The target was a phytocyanin domain-containing protein, or possibly one domain of it, from the Closterium peracerosum-strigosum-littorale complex: MKLLKPGTWTPKNWNPWSVGFLKRWKVPEEIKVGDKLVFKWTSKANVYLYNGGDEGDYDACVKNSERGTMLAPTSRYGRYAYQADQSCVTLFFASTVACKKGLKFKTSVAC

The starting design was a 63-residue minibinder: GSSISTMFVLVIRPNGIPSGVYVIRVDEDGVTVYPVDFERNKTLTEDEAFEYAERVAEAAEEQ

Backbone model:
């Protein structure tokens, strides 16, 4: 991904990835214990974390309350900070209101 | 697109300095994910990092 400076942006350089992201979605980089993930939204969303290591539920966007934890409730805007305090895990986050449309995020916490 | 959902995910190192942001944009055409790295010679606060990512996402919407 091309680095962008504050106040500088070109639509053509930014947008060459939009068609490719559906077919070549890049997995987010590995994070480390002690890192913090801050989620922010300005349209209807929530933050849901699937039970540890449950990639199948994440892939299928299961909404059952027994399969994960609603970390931030549904709202039209919000902010939620998640502290990564366990190593050697994969975190499977979703906004359940739009998970099947792709509003979800996974990342690994390093060993 | 005019009907979109956007989620920002900021990664912050233990020293409190943001190291990157992901912009997840969902619209009628599908999902786009933008991993945005910050200028290597500039340290941003958490709020500045989100403001930068928001300006980038807004500029993409004005296409």
């Amino acid at each position: 991904m091309k680095l962008l400076k504050p106040g500088t942006w070109t639509p053509k350089n930014w947008n060459p990835w939009s068609v490719g992201f559906l077919k070549r979605w890049k997995v987010p980089e590995e994070i480390k214990v002690g890192d913090k993930l801050v989620f922010k939204w300005t349209s209807k969303a929530n933050v849901y974390l699937y039970n540890g290591g449950d990639e199948g539920d994440y892939d299928a966007c299961v909404k059952n309350s027994e399969r994960g934890t609603m970390l931030a409730p549904t709202s039209r805007y919000g902010r939620y900070a998640y502290q990564a305090d366990q190593s050697c895990v994969t975190l499977f986050f979703a906004s359940t209101v739009a998970c099947k449309k792709g509003l979800k995020f996974k990342t690994s916490v390093a060993c | 697109g005019s009907s979109i959902s956007t989620m920002f995910v900021l990664v912050i190192r233990p020293n409190g300095i943001p190291s990157g942001v992901y912009v997840i944009r969902v619209d009628e055409d599908g999902v786009t994910v933008y991993p945005v790295d910050f200028e290597r010679n500039k340290t941003l606060t958490e709020d500045e990092a989100f403001e930068y990512a928001e300006r980038v996402a807004e500029a993409a919407e004005e296409q």

The site centered on a target strand running through Lys36, Val38 and Lys40, with which the binder's first strand paired by backbone hydrogen bonds. Binder side chains met a nonpolar surface that included the target's Leu37, Phe39, Trp41, Leu103 and Phe105, while acidic residues on the binder's helix formed salt bridges with the target's Lys40 and Arg79. All structures, and all gains, losses and ties described here, were computed rather than measured.

## Step 1: I12L/Y52M/A59S

The binder's Ile12, in the pairing strand, lay against the target's Lys36 and Val38; Tyr52 and Ala59, in the helix, had no steady target contact. Predicted binding was essentially unchanged, and the starting sequence remained the working design. Leu12 kept the same partners, as suited an isomer of isoleucine. Met52 found none, and Ser59 only grazed the target's Leu4 and Trp17.

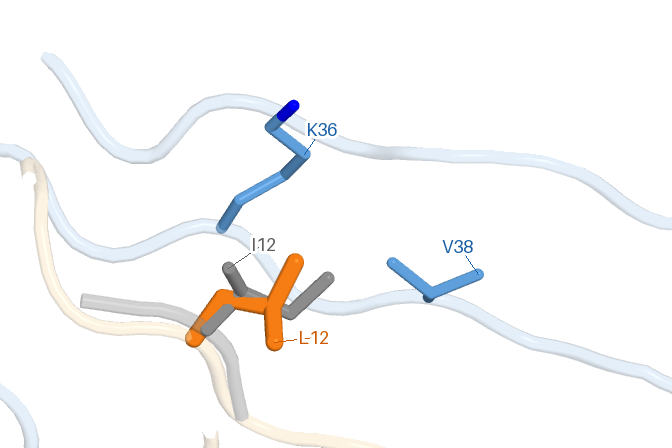
I12L beside target Lys36 and Val38, with the old side chain gray, the new one orange and target residues blue. Dashes in these pictures mark polar contacts in a single prediction; the text counts only contacts that most of the models share.

## Step 2: V31L/Y34L/Y52F

In the binder's third strand, Val31 touched the target's Leu22 and Gly102, and Tyr34 its Trp14 and Phe21; Tyr52 was free. The variant was a far poorer predicted binder and was dropped. Leu31 barely reached the target, Leu34 lay on Trp17 instead, and Phe52 made no contact. Disrupted packing along this strand was a plausible cause, though no edit was isolated.

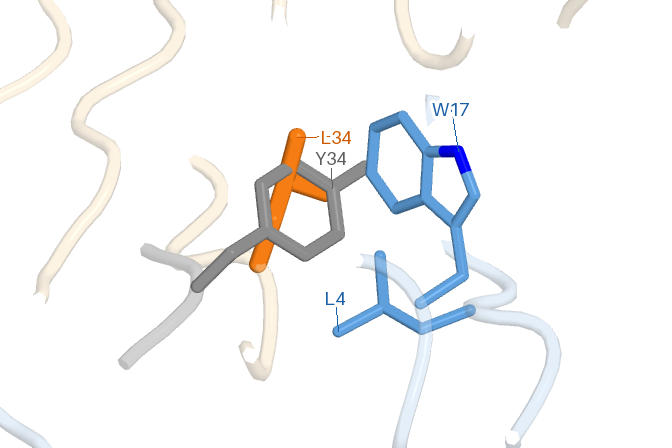
Y34L with target Leu4 and Trp17.

## Step 3: M7Q

The binder's Met7 rested on the target's Phe39, Trp41 and Leu103. With glutamine there, predicted binding was much weaker, so methionine stayed. Gln7 still touched Phe39 and hydrogen-bonded to the target's Asn46 backbone, but lost the other nonpolar partners. The new bond probably could not repay the cost of placing an amide in hydrophobic surroundings.

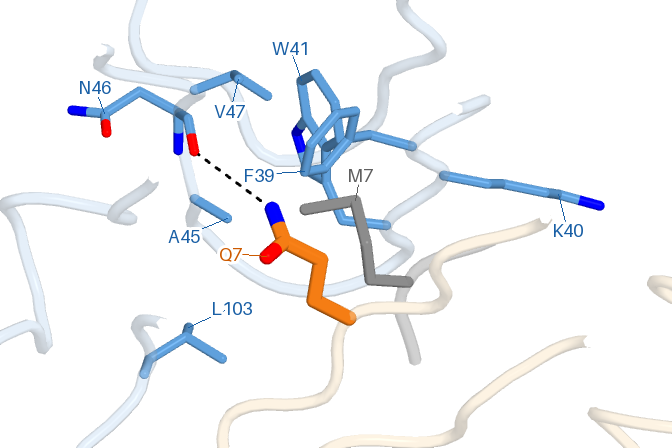
M7Q among target Phe39, Trp41, Asn46 and Leu103.

## Step 4: S5M/I12V/A59E

The binder's Ser5, early in the first strand, brushed the target's Ser43 and Leu103. Ile12 lay on Lys36 and Val38, and Ala59 had no partner. Predicted binding was stronger, and all three edits entered the working design. Met5 reached the target's Ala98, Val12 kept its backbone bond and packing with Lys36 but left Val38, and Glu59 made no steady contact. Methionine's added nonpolar contact or valine's preference for strands may have helped, but their shares could not be separated.

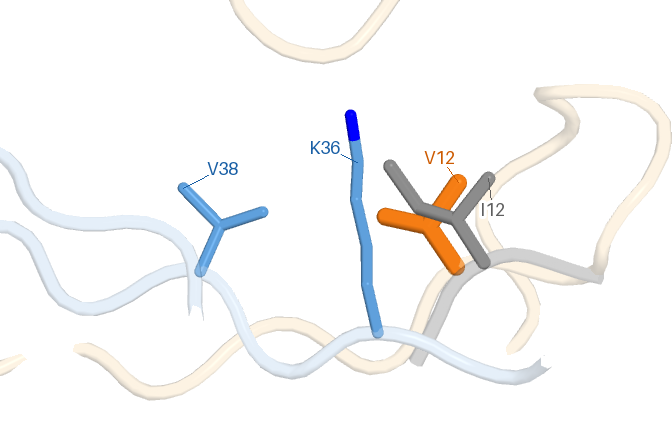
I12V beside target Lys36 and Val38.

## Step 5: E39W

Glu39, in a binder loop, had no lasting contact with the target. Tryptophan made little difference to predicted binding and was not kept. Its ring only skimmed the target's Trp14 and Asn15, apparently burying too little surface to matter.

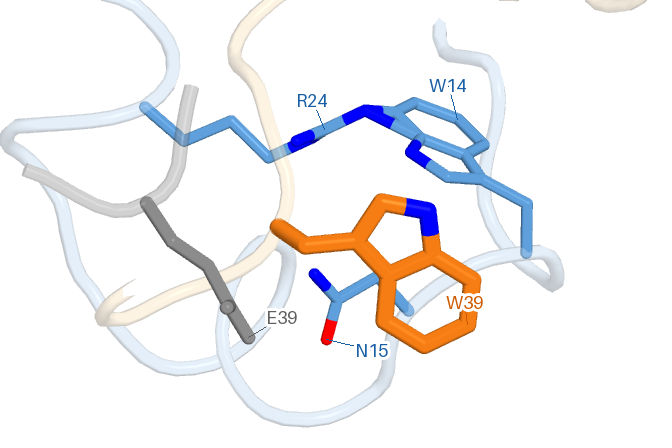
E39W near target Trp14, Asn15 and Arg24.

## Step 6: Y22L

Tyr22, in the binder's second strand, lay against the target's Val27 and Phe105. Leucine gave a better predicted binder, which became the working design. Leu22 retained Phe105 and, in a shifted pose, met Trp25 and Pro28. A compact, wholly nonpolar side chain probably fitted this patch better than a long phenolic ring.

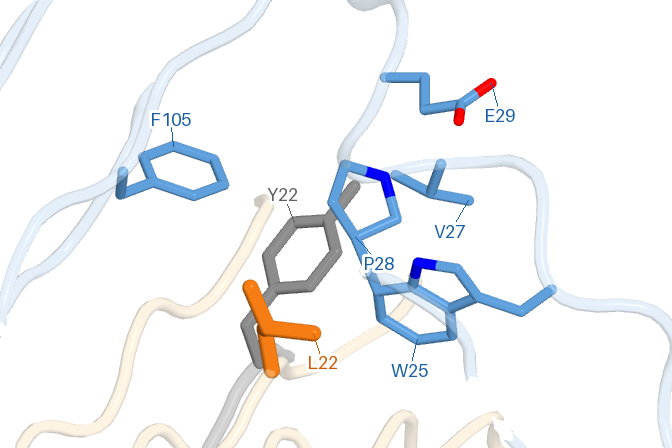
Y22L among target Trp25, Val27, Pro28 and Phe105.

## Step 7: L22S

The binder's new Leu22, in contact with the target's Trp25, Pro28 and Phe105, was changed to serine. Predicted binding weakened, and leucine was retained. Ser22 hydrogen-bonded to the target's Val27 backbone but gave up the packing. Together with step 6, this suggested that the position needed moderate hydrophobic bulk rather than simply a smaller residue.

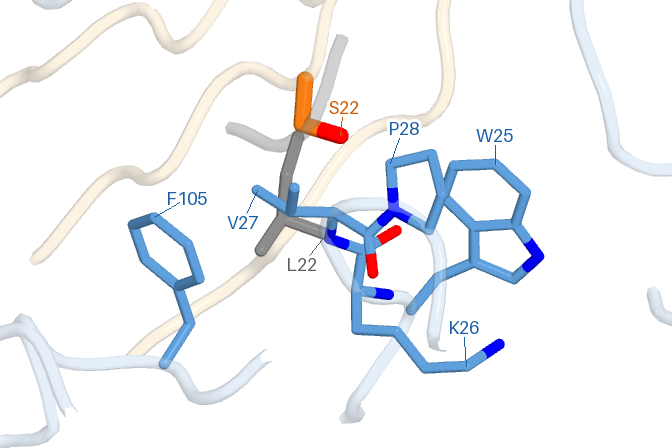
L22S near target Trp25, Val27, Pro28 and Phe105.

## Step 8: P35R/K42L

Pro35, in the binder's third strand, touched the target's Trp25, while Lys42 sat in a loop without a partner. The pair made a better predicted binder and was carried forward. Arg35 also lay on Trp25, and Leu42 remained free. As the pose shifted, the binder's Ile24 gained contact with the target's Phe105, Tyr52 with Trp9, and Val56 with Trp14. Arginine can lie favorably on an indole ring, and removing proline may have relaxed the strand, but neither edit was tested alone.

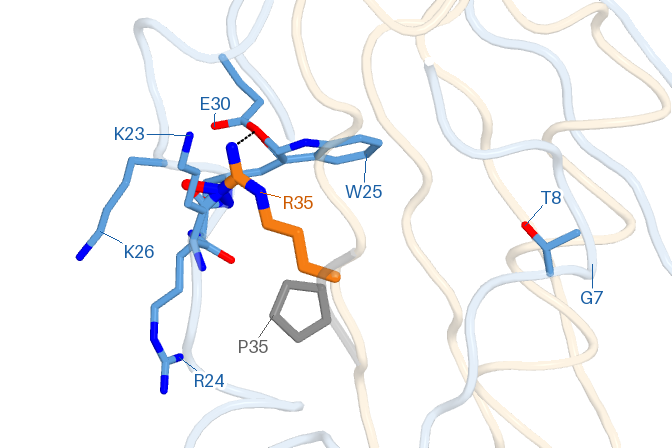
P35R near target Arg24, Trp25 and Lys26.

## Step 9: I4H/F8Y/Q63Y

The binder's Phe8 both paired with and leaned on the target's Lys40. Near the binder's ends, Ile4 grazed the target's Ser43 and Gln63 touched nothing steadily. Predicted binding held level, and the edits were set aside. Tyr8 reproduced phenylalanine's contacts, while His4 and Tyr63 stayed marginal, so the interface had seemingly gained little.

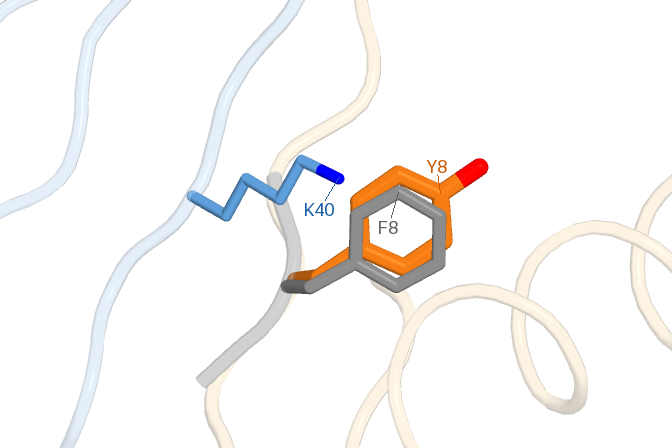
F8Y beside target Lys40.

## Step 10: M5A/F8W/V12K

These edits all fell in the binder's first strand, where Met5 touched the target's Ala98, Phe8 its Lys40 and Val12 its Lys36. The result was a poorer predicted binder and was discarded. Trp8 extended to the target's Trp41 and Thr42, but Ala5 lost Ala98, and Lys12 put a positive charge beside Lys36. Salt bridges from the binder's Glu46 to Lys36 and Glu54 to Lys40 also disappeared. Lost packing and charge repulsion could both have contributed.

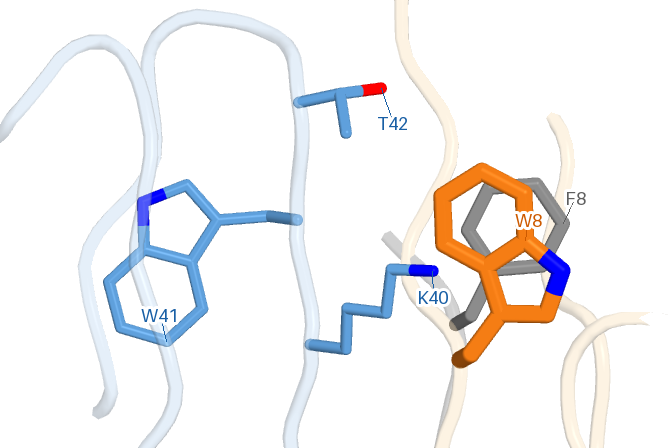
F8W with target Lys40, Trp41 and Thr42.

## Step 11: V12Y

The binder's Val12, paired with and resting on the target's Lys36, was replaced by tyrosine alone. Predicted binding was far weaker, so valine stayed. Tyr12 kept the same backbone bond and packing, and the contacts did not explain the loss. Since valine, isoleucine and leucine had all appeared tolerable, the ring may have been too bulky.

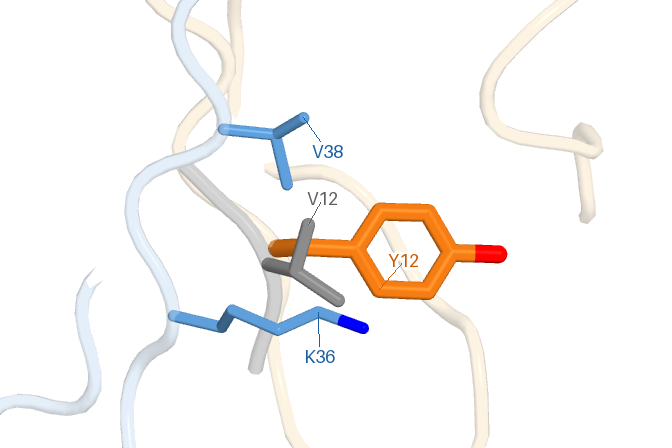
V12Y beside target Lys36 and Val38.

## Step 12: M7V/I24T/E46S

The binder's Met7 lay on the target's Phe39 and Trp41, Ile24 on its Leu103 and Phe105, and Glu46 formed salt bridges with its Lys36 and Arg79. This variant was a much poorer predicted binder and was not kept. Val7 and Thr24 each packed only against Leu103, and Ser46 barely reached Arg79. Aromatic contacts and charge pairing vanished together, so any of the edits could have been responsible.

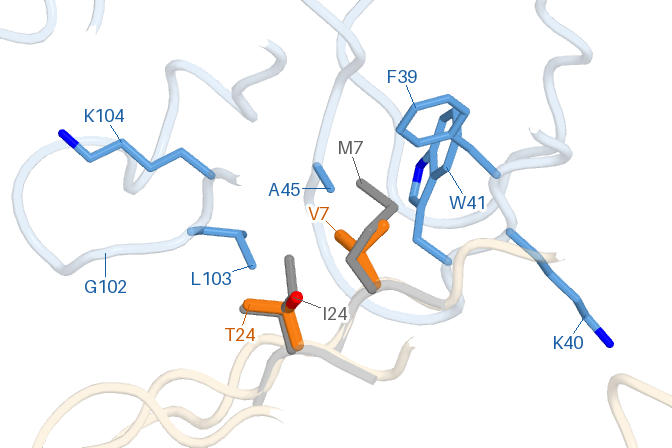
M7V and I24T near target Phe39, Trp41 and Leu103.

## Step 13: F8W/V31L/L42Y

The binder's Phe8 rested on the target's Lys40 and Val31 on its Gly102, while Leu42 was free. Predicted binding came out weaker, leaving the working design as it was. Trp8 added contact with the target's Trp41, Leu31 stayed on Gly102, and Tyr42 found no partner. These contacts offered no clear explanation. F8W and V31L had each appeared in an earlier weaker variant, but never alone.

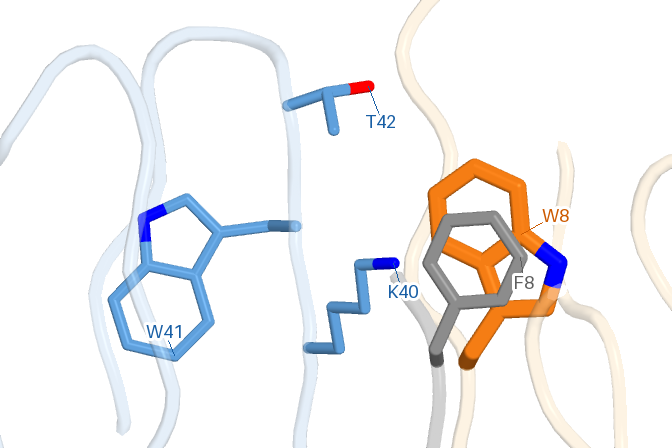
F8W near target Lys40, Trp41 and Thr42.

## Step 14: V21A

Val21, in the binder's second strand, had no steady target contact. With alanine, predicted binding was about the same, and valine was retained. Ala21 merely brushed the target's Val27, suggesting that this position mattered less than its neighbor Leu22.

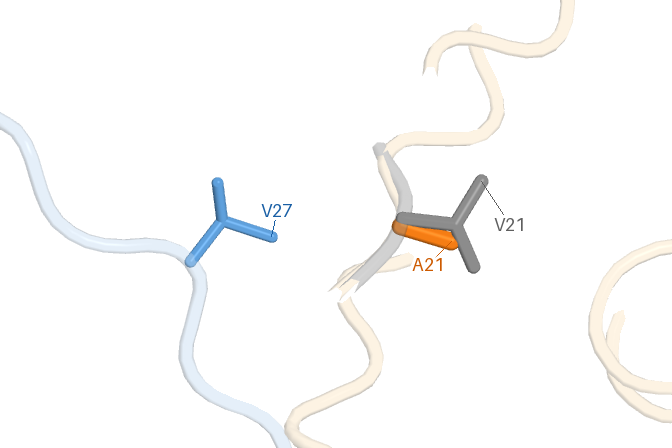
V21A near target Val27.

## Step 15: Y52L

Since step 8, the binder's Tyr52 had lain against the target's Trp9. The leucine variant was a comparable predicted binder and was not adopted. Leu52 settled on the target's Trp14 instead, perhaps trading one nonpolar contact for another of similar worth.

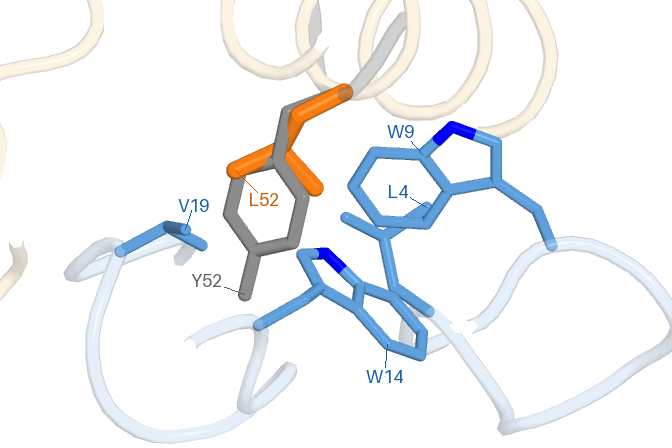
Y52L near target Trp9 and Trp14.

## Step 16: N41D

Asn41 sat in a binder loop, away from the target. Aspartate left predicted binding much as before, and the working design stood. Asp41 likewise made no contact, so its charge presumably had nothing to pair with.

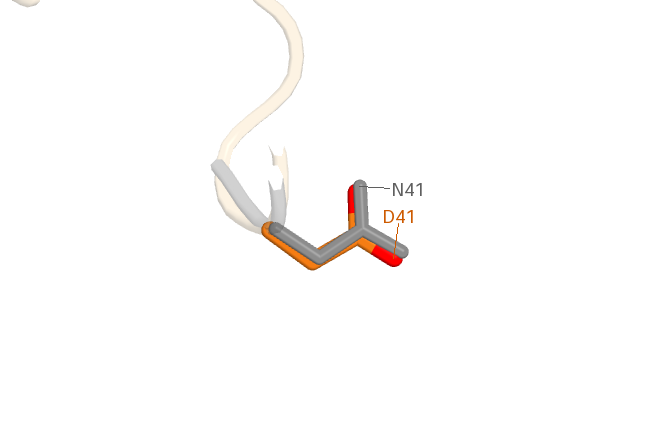
N41D, with no target residue close enough to be drawn.

## Step 17: V9A/E48D/F50Y

The binder's Val9 sat against the target's Leu37, Phe39 and Phe105. In the helix, Glu48 was free and Phe50 lay on the target's Val38, Lys40 and Arg79. Predicted binding was much weaker, and the edits were dropped. Ala9 lost Leu37, and Asp48 touched the target's Pro11. Tyr50 hydrogen-bonded to the Val38 backbone but packed only on Lys40. The binder's Glu46, Asp47 and Glu54 each lost a salt bridge. Thinner packing and disturbed charge pairing probably outweighed the new bond.

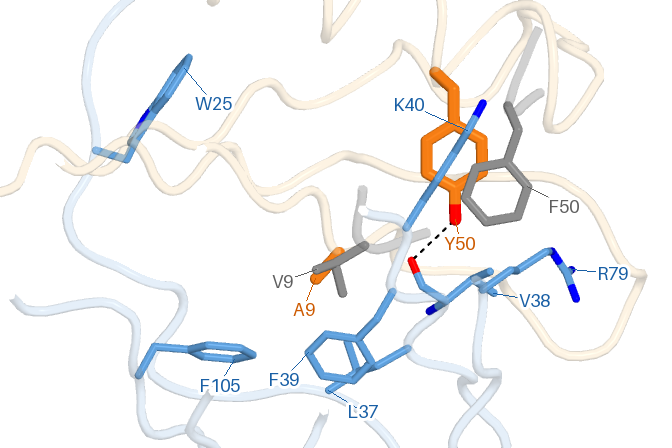
V9A and F50Y among target Leu37, Val38, Phe39, Lys40, Arg79 and Phe105.

## Step 18: Y52F

The binder's Tyr52, resting on the target's Trp9, was changed to phenylalanine. The variant was neither a better nor a poorer predicted binder, and tyrosine stayed. Phe52 only grazed Trp9, which, as in step 15, suggested that this contact was dispensable.

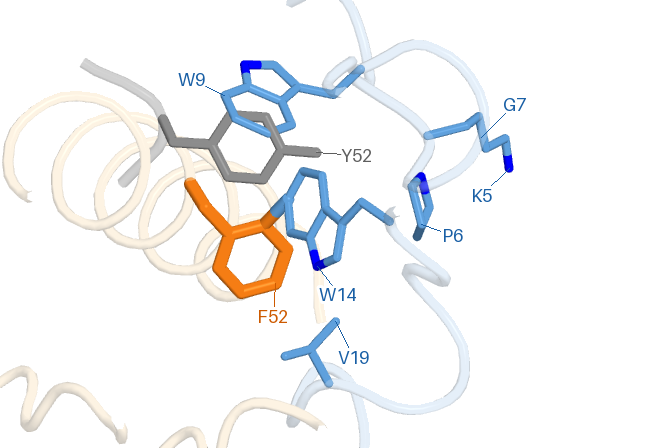
Y52F near target Trp9 and Trp14.

## The resulting design

The best design was the one reached in step 8, carrying S5M/I12V/Y22L/P35R/K42L/A59E. It was a far better predicted binder than the start, with a confidently modelled interface.

Its sequence was: GSSIMTMFVLVVRPNGIPSGVLVIRVDEDGVTVYRVDFERNLTLTEDEAFEYAERVAEEAEEQ

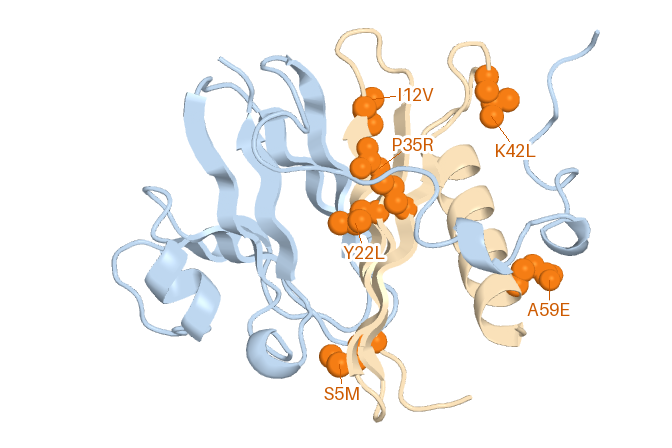
The final complex, with the target pale blue, the binder pale orange and side chains that differ from the start as orange spheres.

## What the target wanted

The predictions favored a binder strand paired with the target's Lys36, Val38 and Lys40, supported by nonpolar side chains. Single edits gave the clearest evidence: methionine at binder position 7 against the target's Phe39 and Trp41, leucine at 22 against Phe105, and compact valine rather than tyrosine at 12 beside Lys36.

Combined edits gave less certain support for the binder's Val9 and Ile24 on the same nonpolar surface, Met5 on the target's Ala98, and Arg35 on its Trp25. They also favored keeping Phe50 over the target's Val38, Lys40 and Arg79, with the acidic Glu46, Asp47 and Glu54 facing its Lys36, Arg79 and Lys40. Binder positions 21, 39, 41 and 52 tolerated the changes tried.

Above all, the predictions disfavored exchanging hydrophobic packing for a lone hydrogen bond, and placing a tyrosine ring at binder position 12. Variants that lost the helix's salt bridges, or carried Trp8 or Leu31, were also poorer predicted binders, though always with other edits present.